Much of the surface patch this antibody must hold is charged. Arginines, aspartates and glutamates sit close together on neighbouring strands, with a few small or greasy residues between them and a loop at one edge. A binder therefore has two jobs here: to meet each charge with a partner of opposite sign, and to find enough nonpolar or flat surface to pack against. A charge of the wrong sign, or a polar group left without a partner, is a likely liability.

The target is the thiamin pyrophosphokinase thiamin-binding domain-containing protein from a Chloroflexota bacterium. The binder is an antibody Fv, whose heavy and light chains are marked H: and L:. Structures and binding effects alike are computed, presumably reasonable guesses from a prediction model, and none has been measured.

Target sequence: MLLLAEGPRVSAVRGGTTMRVIRDGERIALEGETGDLVSLVPLGGDAEGVRTDGLRYALRDETLRFARARGVSNEIVERPAAVGLTRGALLVVTSRRRGI

Starting design: VH: EVQLVESGGGLVQPGGSLRLSCSASGFAFRYSEMHWVRQVPGKGLVWISFTYDPRNKIAYADSVRGRFIISRDNAKNTLYLEMNNLRGEDTAVYYCARIRFQLEDWGQGTLVTVSS VL: DIQLTQSPDSLAVSLGERATINCKSSQSLYDSRHQINYLNWYQQRPGQPPRLLIHWASIRESGVPDRFSGSGFGTDFTLTITSLQAEDVAIYYCQQEYKRSFTFGQGTKLEIK

Predicted starting complex, target first:
Amino acid sequence: MLLLAEGPRVSAVRGGTTMRVIRDGERIALEGETGDLVSLVPLGGDAEGVRTDGLRYALRDETLRFARARGVSNEIVERPAAVGLTRGALLVVTSRRRGI
Amino acid sequence: EVQLVESGGGLVQPGGSLRLSCSASGFAFRYSEMHWVRQVPGKGLVWISFTYDPRNKIAYADSVRGRFIISRDNAKNTLYLEMNNLRGEDTAVYYCARIRFQLEDWGQGTLVTVSS
Amino acid sequence: DIQLTQSPDSLAVSLGERATINCKSSQSLYDSRHQINYLNWYQQRPGQPPRLLIHWASIRESGVPDRFSGSGFGTDFTLTITSLQAEDVAIYYCQQEYKRSFTFGQGTKLEIK
């Protein structure tokens, strides 16, 4: 399906998980709470110029490679948290931390 | 609310030492990349150093490398700058700052004067 | 090593008039792959810390009045303040972040004429 996400928000909320897609030049605020897990997954290619705010492991203009064995988990440590990129597409998955 | 408060500035003789502190509150200091930036009176801002614990990254501007030591105490939410072998050109207002997407949160600064 | 040179060093402008501040970089700050000019603008009012006004040449920060605008490309950048107000008295700095290095211009002092 060719999805035209001109509005950047494709979200699904089920069982404490929210999913969003962001693309070239977009920056979004994350809806999760402090302690929630965040996964950043490149879509269709590398995600370039990734920057984050309010996450445990800050990204400061990094490339997230499309071809990798597993994602790197992150965590909201401060609200408001945000993520953005300059080129590519990024799936942003926010999950309630298990056992909270 | 984010707050950064520098302290420890003052008058010191050339060749002397001084330790600056930056007390932080209102954000997750432990996971933040923290910077020192100085401003010589009548001149522009000059970046000095940063520290970021989760990746064990520390860097210095060439002009202070070997004389200044950045450190932090995450239990006390405090950033430090140990300044040794001070020179007249180190006279400046010293700011601590937090990077977000850019350098966005700044303290009020503390004045260091190096003079005979 | 990227140097930023601002002009003028100071200027005086009447209330309600336009102020124009230029910043020239020793190297291009444009990344053609990402289509971004890595040039930011800061305001420092007397006795206050610097405040970010504009990032990436032209994107205004939240809470910054729309009388502030930035433009430019590559090595030449401009900060424009229209309808100047008394609270705009400050020193203005351009700052680059190309390839994760940080350099500030020498500053431009803006005064009311």
């Amino acid at each position: 399906m060719l999805l035209l996400a001109e509005g950047p928000r494709v979200s699904a909320v089920r069982g404490g998980t929210t999913m969003r897609v962001i693309r070239d030049g977009e920056r979004i605020a994350l809806e999760g709470e402090t302690g929630d897990l965040v996964s950043l997954v490149p879509l269709g290619g590398d995600a370039e110029g990734v920057r984050t705010d309010g996450l445990r492991y800050a990204l400061r203009d990094e490339t997230l490679r499309f071809a990798r064995a597993r994602g790197v988990s992150n965590e909201i440590v401060e609200r408001p948290a945000a993520v953005g990129l300059t080129r590519g597409a990024l799936l942003v998955v926010t999950s309630r931390r298990r056992g909270i | 609310e984010v707050q950064l408060v520098e302290s420890g500035g003052g008058l010191v003789q050339p060749g002397g030492s001084l330790r600056l502190s930056c007390s932080a509150s209102g954000f997750a200091f432990r996971y933040s990349e923290m910077h020192w930036v100085r401003q010589v009176p009548g001149k522009g801002l000059v970046w000095i150093s940063f520290t970021y614990d989760p990746r064990n990254k520390i860097a210095y501007a060439d002009s202070v490398r070997g004389r200044f030591i950045i450190s932090r105490d995450n239990a006390k939410n405090t950033l430090y700058l140990e300044m040794n072998n001070l020179r007249g050109e180190d006279t400046a207002v010293y700011y601590c700052a937090r990077i977000r997407f850019q350098l966005e949160d700044w303290g009020q600064g503390t004045l260091v004067t190096v003079s005979s | 090593d990227i140097q930023l040179t601002q002009s003028p060093d100071s200027l005086a402008v009447s209330l309600g008039e336009r102020a124009t501040i230029n910043c020239k970089s020793s190297q291009s700050l444009y990344d053609s792959r990402h289509q971004i000019n890595y040039l930011n603008w800061y305001q420092q009012r007397p006795g206050q810390p610097p405040r970010l006004l504009i990032h990436w040449a032209s994107i205004r920060e939240s809470g910054v009045p729309d009388r502030f605008s930035g433009s430019g490309f590559g090595t030449d950048f401009t900060l424009t303040i229209t309808s100047l107000q008394a609270e705009d008295v400050a020193i203005y700095y351009c700052q680059q972040e190309y390839k994760r290095s940080f350099t500030f211009g020498q500053g431009t002092k803006l005064e009311i004429k």

Residues are numbered sequentially along each chain. In the starting model, the third heavy-chain loop, CDR-H3, lies against target strand residues such as R51 and D53. CDR-H1 and CDR-H2 reach loop residues including R56, A58 and V77, while the light chain covers E48, T86 and R87. Each trial makes one substitution in the parent, the best design so far.

## Trial 1: H:A28W

In CDR-H1, this substitution replaces a very small side chain with the largest one. It is expected to be a much weaker binder than the parent, which stays in place. H:A28 packs on the target's V77, and W28 still does, but the neighbouring H:Y31 loses its own packing on V77. Perhaps the added bulk crowds the tyrosine, though that one lost contact seems small beside so large a predicted drop.

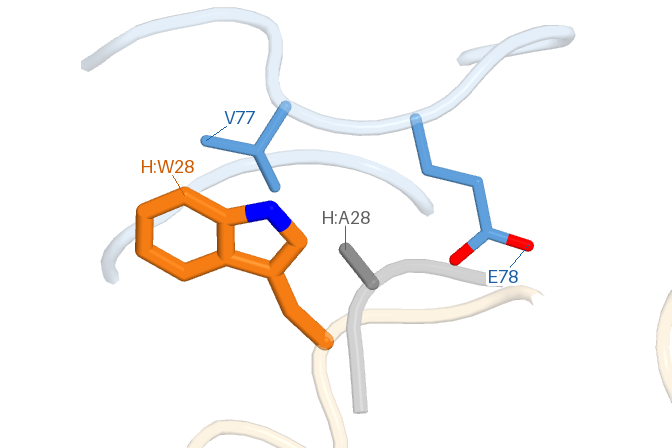
H:A28W, with the old side chain in gray, the new one in orange and the target's V77 and E78 in blue. These views use one predicted model apiece and draw its polar contacts as dashes; the discussion ignores those that don't recur across predictions.

## Trial 2: H:F101G

The substitution removes a whole aromatic side chain from CDR-H3. It is predicted to be strongly deleterious, and the parent is kept. F101 packs across the target's R27, R51, T52, D53, A82 and V83, and its backbone hydrogen-bonds to R51. With glycine, the model no longer settles on a reliable way for the antibody to sit, so no replacement contacts can be read. Glycine has no side chain to cover that surface, which probably accounts for much of the loss.

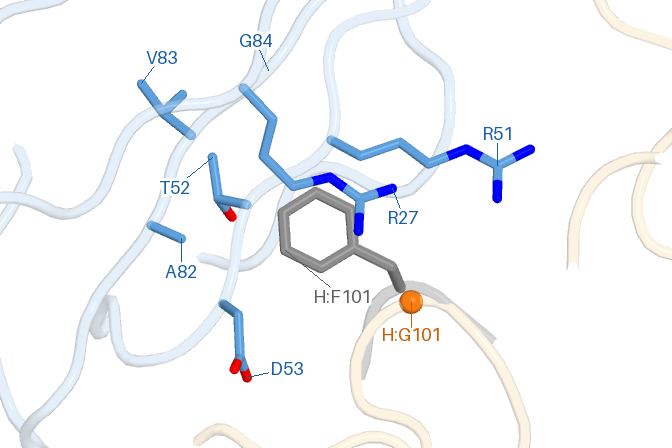
H:F101G laid onto the parent's pose, with the target's R27, R51, T52, D53, A82, V83 and G84.

## Trial 3: H:R100S

Next door in CDR-H3, a long cationic side chain gives way to a short neutral one. The model predicts a large impairment of binding, so R100 remains. In the parent, R100 packs on the target's D53 and forms a salt bridge with it, while its backbone hydrogen-bonds to R60. The serine variant has no dependable predicted pose. A likely reason is that serine has no positive charge to offer the aspartate.

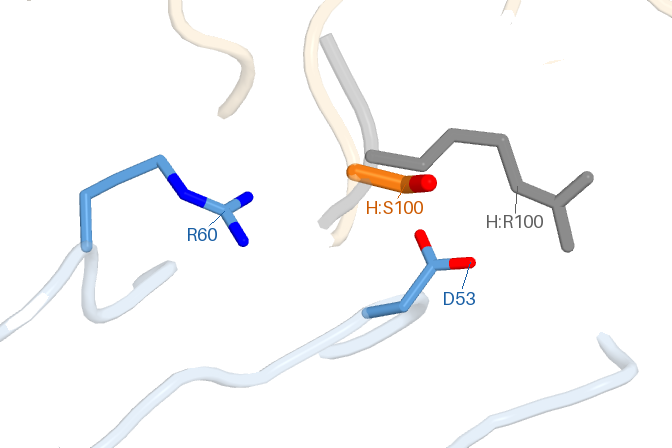
H:R100S beside the target's D53 and R60.

## Trial 4: H:R55N

Here an arginine in CDR-H2 becomes a shorter, uncharged asparagine. The substitution is predicted to be neutral, and the parent is retained. R55 had looked busy: its side chain hydrogen-bonds to the backbone of the target's A58 and forms a salt bridge with E62. N55 keeps no lasting contact with the target, yet predicted binding hardly moves. The inference is that these polar contacts add little on balance, perhaps because they cost about as much to form as they return.

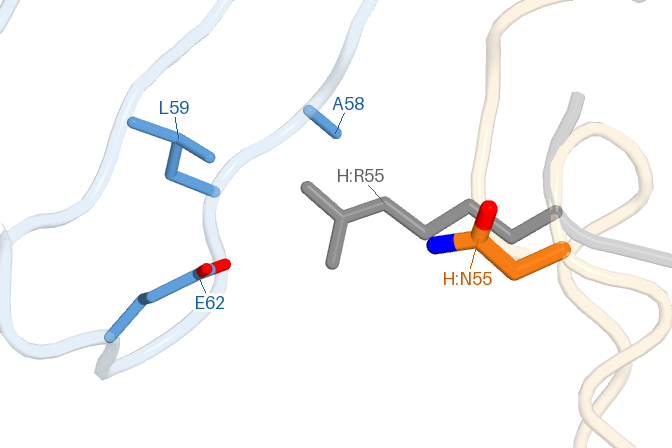
H:R55N near the target's A58, L59 and E62.

## Trial 5: L:H34V

In CDR-L1, a polar aromatic residue is exchanged for a small aliphatic one. This is expected to be a weaker binder, and H34 stays. The histidine hydrogen-bonds to the target's E48 and packs on E48, T86 and R87; valine keeps only the packing on E48. Elsewhere, L:Y38 gains a hydrogen bond to D61, and L:R33 no longer sits close to the like-charged R87, but neither change rescues the variant. Valine's inability to hydrogen-bond through its side chain plausibly hurts in such a polar neighbourhood.

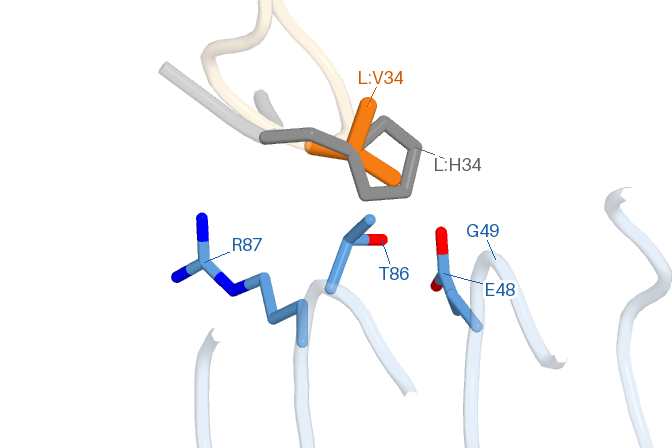
L:H34V with the target's E48, G49, T86 and R87.

## Trial 6: H:R98N

This trial replaces an arginine near the start of CDR-H3 with asparagine. Binding is predicted to be greatly impaired, and the parent is unchanged. R98 forms a salt bridge with the target's E78. Asparagine is polar but carries no charge, and the model finds no trustworthy pose for the variant. Loss of the positive charge opposite a glutamate is the simplest explanation.

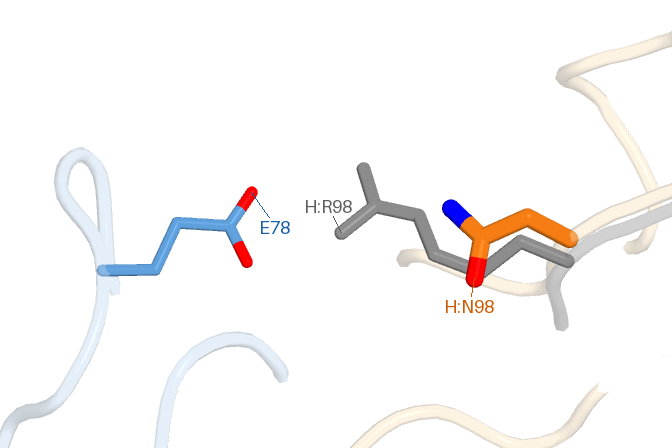
H:R98N laid onto the parent's pose, beside the target's E78.

## Trial 7: H:Y31T

Threonine takes the place of a tyrosine in CDR-H1, keeping a hydroxyl but losing the ring. The variant is expected to be a far weaker binder, so the tyrosine is kept. Y31 packs on the target's R56 and V77, one charged and one greasy. The model gives no reliable placement for the threonine version. Threonine is probably too small to cover both residues.

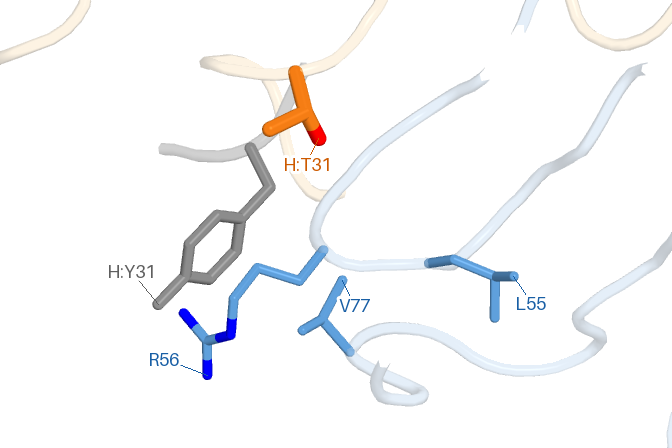
H:Y31T near the target's L55, R56 and V77.

## Trial 8: L:H34K

The light-chain position from trial 5 now receives a long, positively charged lysine. This is predicted to be beneficial, and L:H34K is carried forward into a new parent. The histidine's contacts with E48 are gone. Instead, K34 packs on the target's G49 and D61, and its backbone hydrogen-bonds to T86. Nearby, L:Q35 now packs on R87, and L:Y38 both packs on and hydrogen-bonds to D61.

Comparison with valine is instructive. That variant also gained the bond from Y38 to D61, and also moved L:R33 away from R87, yet was predicted to be worse. What sets lysine apart may be its positive charge beside the acidic D61.

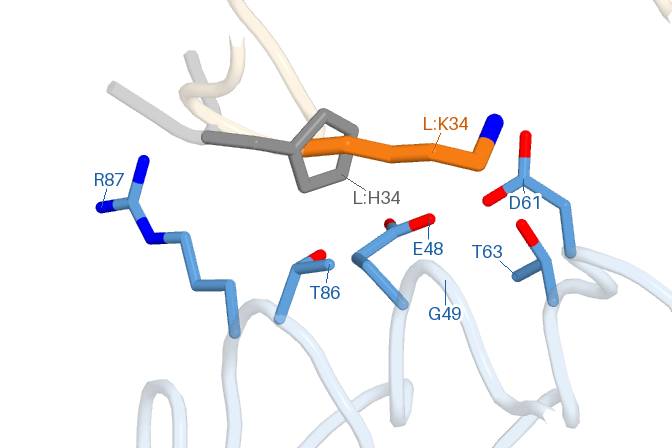
L:H34K among the target's E48, G49, D61, T63, T86 and R87.

## Trial 9: L:R100G

In CDR-L3, the substitution trims an arginine to glycine. It is predicted to be neutral, and the parent stands. In this parent, R100 packs on the target's R60, a residue of the same charge, and glycine makes no lasting contact. Losing the packing and relieving the repulsion may roughly cancel.

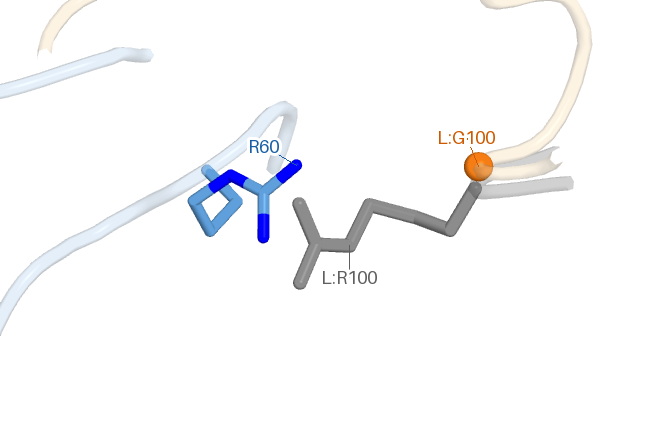
L:R100G beside the target's R60.

## Trial 10: L:R100E

The same arginine now becomes a glutamate, reversing its charge. The model predicts weaker binding, and R100 is retained. On paper, an acid facing the target's R60 looks attractive, but E100 makes no steady contact with it. Glycine lost the same packing without penalty, so the missing contact cannot explain the drop, and the remaining contacts offer no clear reason.

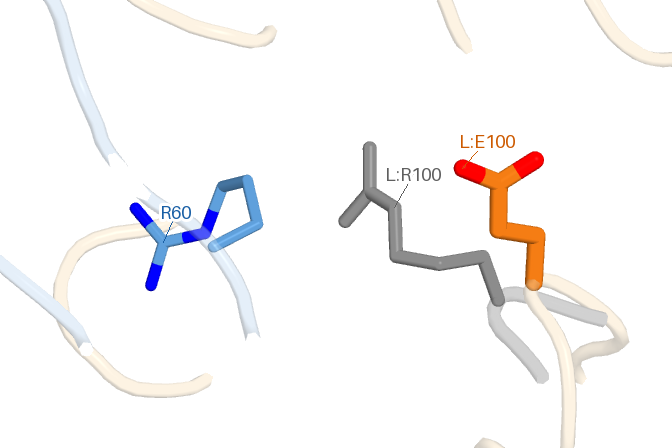
L:R100E beside the target's R60.

## Trial 11: H:Y31R

Back in CDR-H1, arginine replaces the tyrosine, trading an aromatic ring for a positive charge. It is predicted to be highly deleterious, and the parent keeps Y31. There, the tyrosine packs on the target's R56 and V77 and also hydrogen-bonds to R56. The arginine variant has no pose the model trusts. Unlike threonine, arginine is not short, so size alone cannot be the issue; its charge would probably be unwelcome beside R56, and it too lacks the ring.

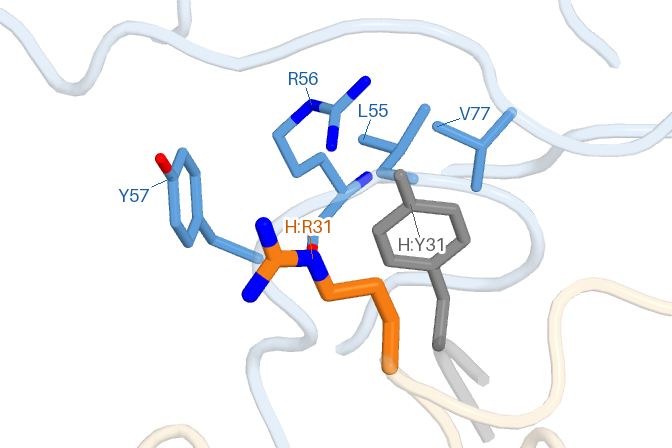
H:Y31R near the target's L55, R56, Y57 and V77.

## Trial 12: H:R100W

A large, neutral aromatic side chain now stands in for the arginine in CDR-H3. Much weaker binding is expected, and R100 stays. The parent's salt bridge with the target's D53 has no equivalent in tryptophan, and again no convincing pose emerges. Serine was small and tryptophan is large, yet both fare badly; what they share is the missing positive charge.

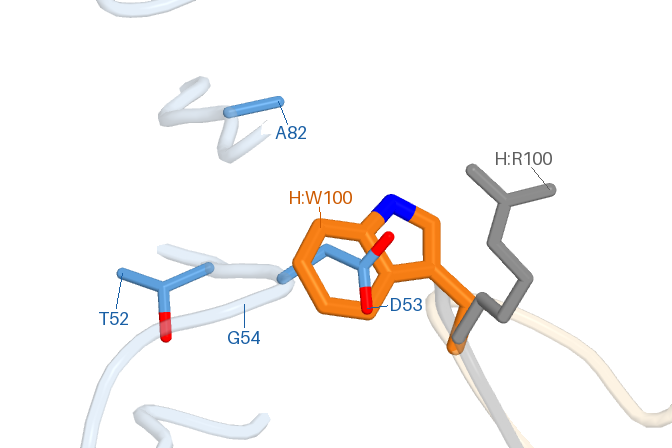
H:R100W laid onto the parent's pose, with the target's T52, D53, G54 and A82.

## Trial 13: H:R98D

At H:R98, aspartate reverses the charge. The substitution is predicted to impair binding severely, leaving the parent as it was. Where R98 forms a salt bridge with the target's E78, D98 would set acid against acid. The model offers no dependable pose, and repulsion may add to the loss of the ion pair.

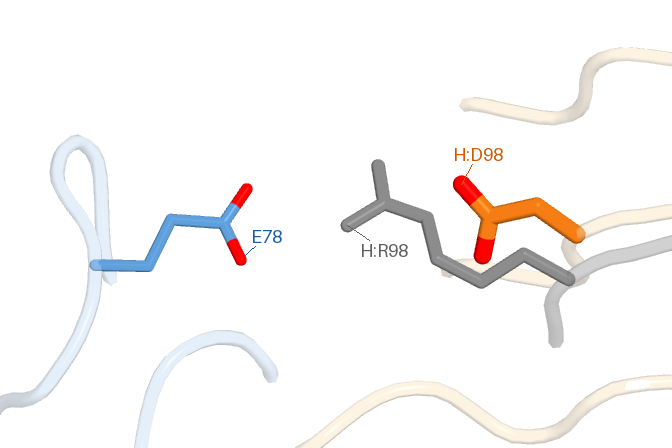
H:R98D laid onto the parent's pose, beside the target's E78.

## Trial 14: L:E97N

In CDR-L3, a glutamate becomes asparagine, similar in polarity but uncharged. It is expected to be a weaker binder, and E97 remains. The glutamate's salt bridge with the target's R51 disappears, and N97 makes no lasting contact. Some heavy-chain contacts fade too: Y31 with R56, Y52 with A58, and the packing of R100 on D53. L:K34 gains a hydrogen bond to the backbone of D61, evidently not enough to compensate. The lost negative charge opposite R51 is the likeliest cause.

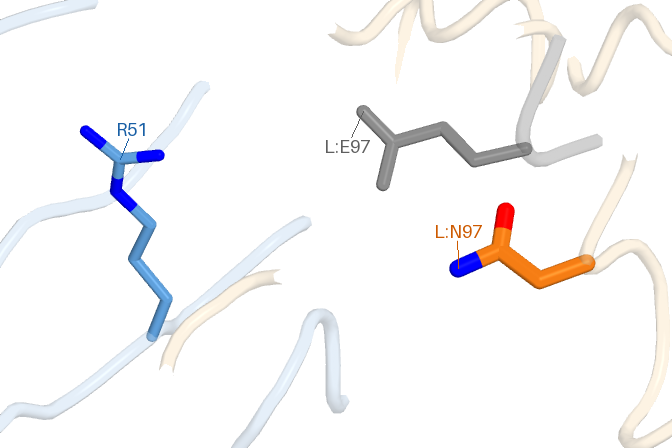
L:E97N beside the target's R51.

## Trial 15: H:F101I

Isoleucine replaces the CDR-H3 phenylalanine, keeping the greasy character but not the ring. Binding is predicted to be impaired, though less drastically than with glycine, and F101 is kept. I101 packs only on the target's R51, giving up the rest of the phenylalanine's broad footprint and its backbone hydrogen bond to R51. A smaller nonpolar side chain seems to do part of the job, but not all of it.

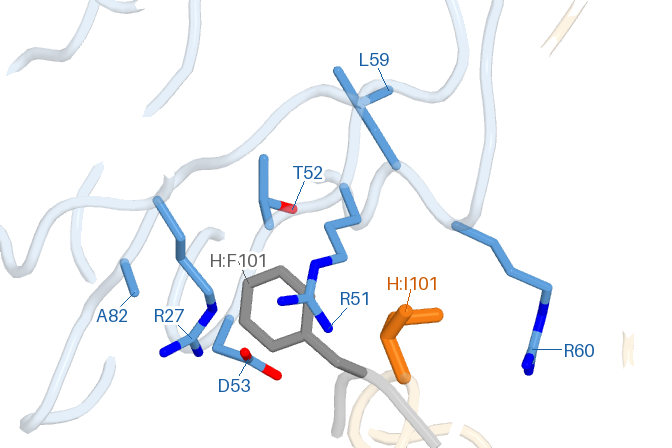
H:F101I with the target's R27, R51, T52, D53, L59, R60 and A82.

## Trial 16: H:R98G

Glycine now takes the place of H:R98, removing the side chain altogether. This is predicted to be strongly deleterious, and the parent is retained. The salt bridge with the target's E78 cannot form, and no reliable pose is found. Neutral, acidic and absent side chains all fail badly here in the model, which is consistent with a need for positive charge.

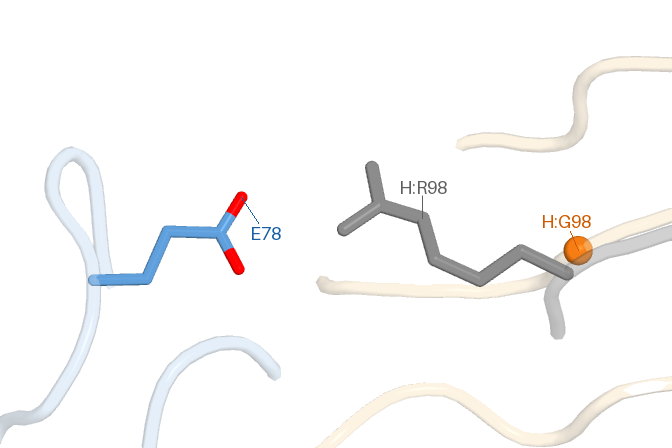
H:R98G laid onto the parent's pose, beside the target's E78.

## Trial 17: H:Q102F

Beside F101 in CDR-H3, a polar glutamine becomes a second phenylalanine. The substitution is predicted to improve binding, and H:Q102F is carried forward. Q102 had only marginal contact with the target's R27 and R51, whereas F102 packs on R51. H:F101 also gains packing on G84, while H:Y52 loses its packing on A58. An aromatic ring can pack well against an arginine side chain, which plausibly explains the gain.

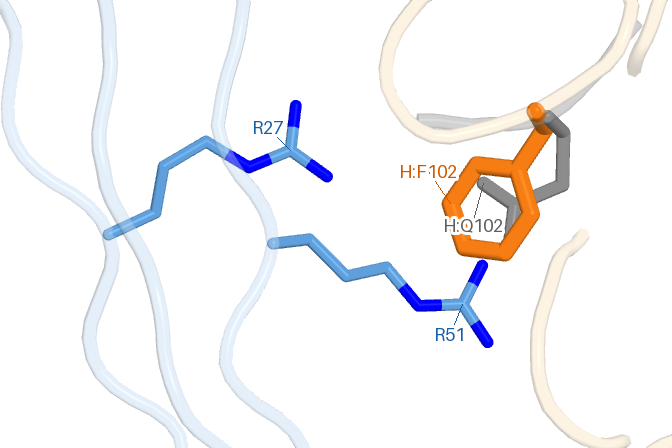
H:Q102F with the target's R27 and R51.

## The final design

The best design carries L:H34K and H:Q102F, and is predicted to be a much stronger binder than the starting design. Its modelled interface is confident and keeps the salt bridges from H:R98 to E78, H:R100 to D53 and L:E97 to R51.

Final design: VH: EVQLVESGGGLVQPGGSLRLSCSASGFAFRYSEMHWVRQVPGKGLVWISFTYDPRNKIAYADSVRGRFIISRDNAKNTLYLEMNNLRGEDTAVYYCARIRFFLEDWGQGTLVTVSS VL: DIQLTQSPDSLAVSLGERATINCKSSQSLYDSRKQINYLNWYQQRPGQPPRLLIHWASIRESGVPDRFSGSGFGTDFTLTITSLQAEDVAIYYCQQEYKRSFTFGQGTKLEIK

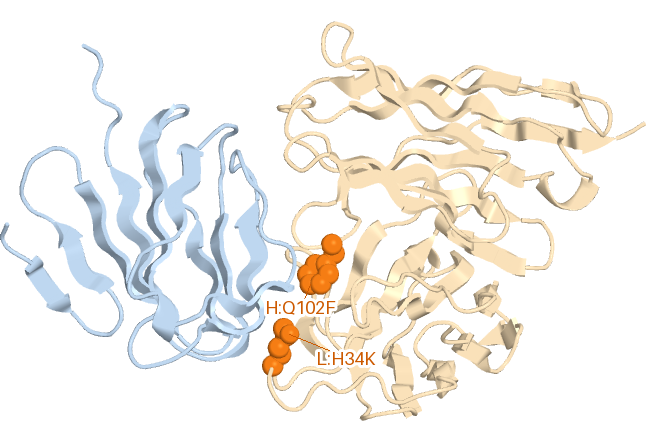
The whole final complex, with the target in pale blue, the binder in pale orange and the side chains that differ from the start as orange spheres.

## What this target wants from a binder

The predictions favor matched charges at a few key points. H:R98 and H:R100 face the target's E78 and D53, and every replacement tried at either position lacked a positive charge and was predicted to do far worse. L:E97 should stay acidic opposite R51, judging by the one neutral substitute tried.

They also favor aromatic surface. H:F101 is best left as phenylalanine, since isoleucine is predicted to be weaker and glycine much weaker. Phenylalanine at H:102 adds packing on R51. H:Y31 appears to need its ring against R56 and V77, as neither threonine nor arginine serves. At H:28, small alanine is favored over bulky tryptophan.

L:34 favors lysine, near D61, over histidine, and histidine over valine. Other positions look more forgiving: H:R55 tolerates asparagine despite its visible contacts, and L:R100 tolerates glycine but not glutamate, for reasons that remain unclear.

What to avoid, then, is removing a charge that has an opposite partner, placing like charges together, or shrinking the aromatic residues that cover the strands. A contact seen in a model is a clue to a residue's importance, not proof of it.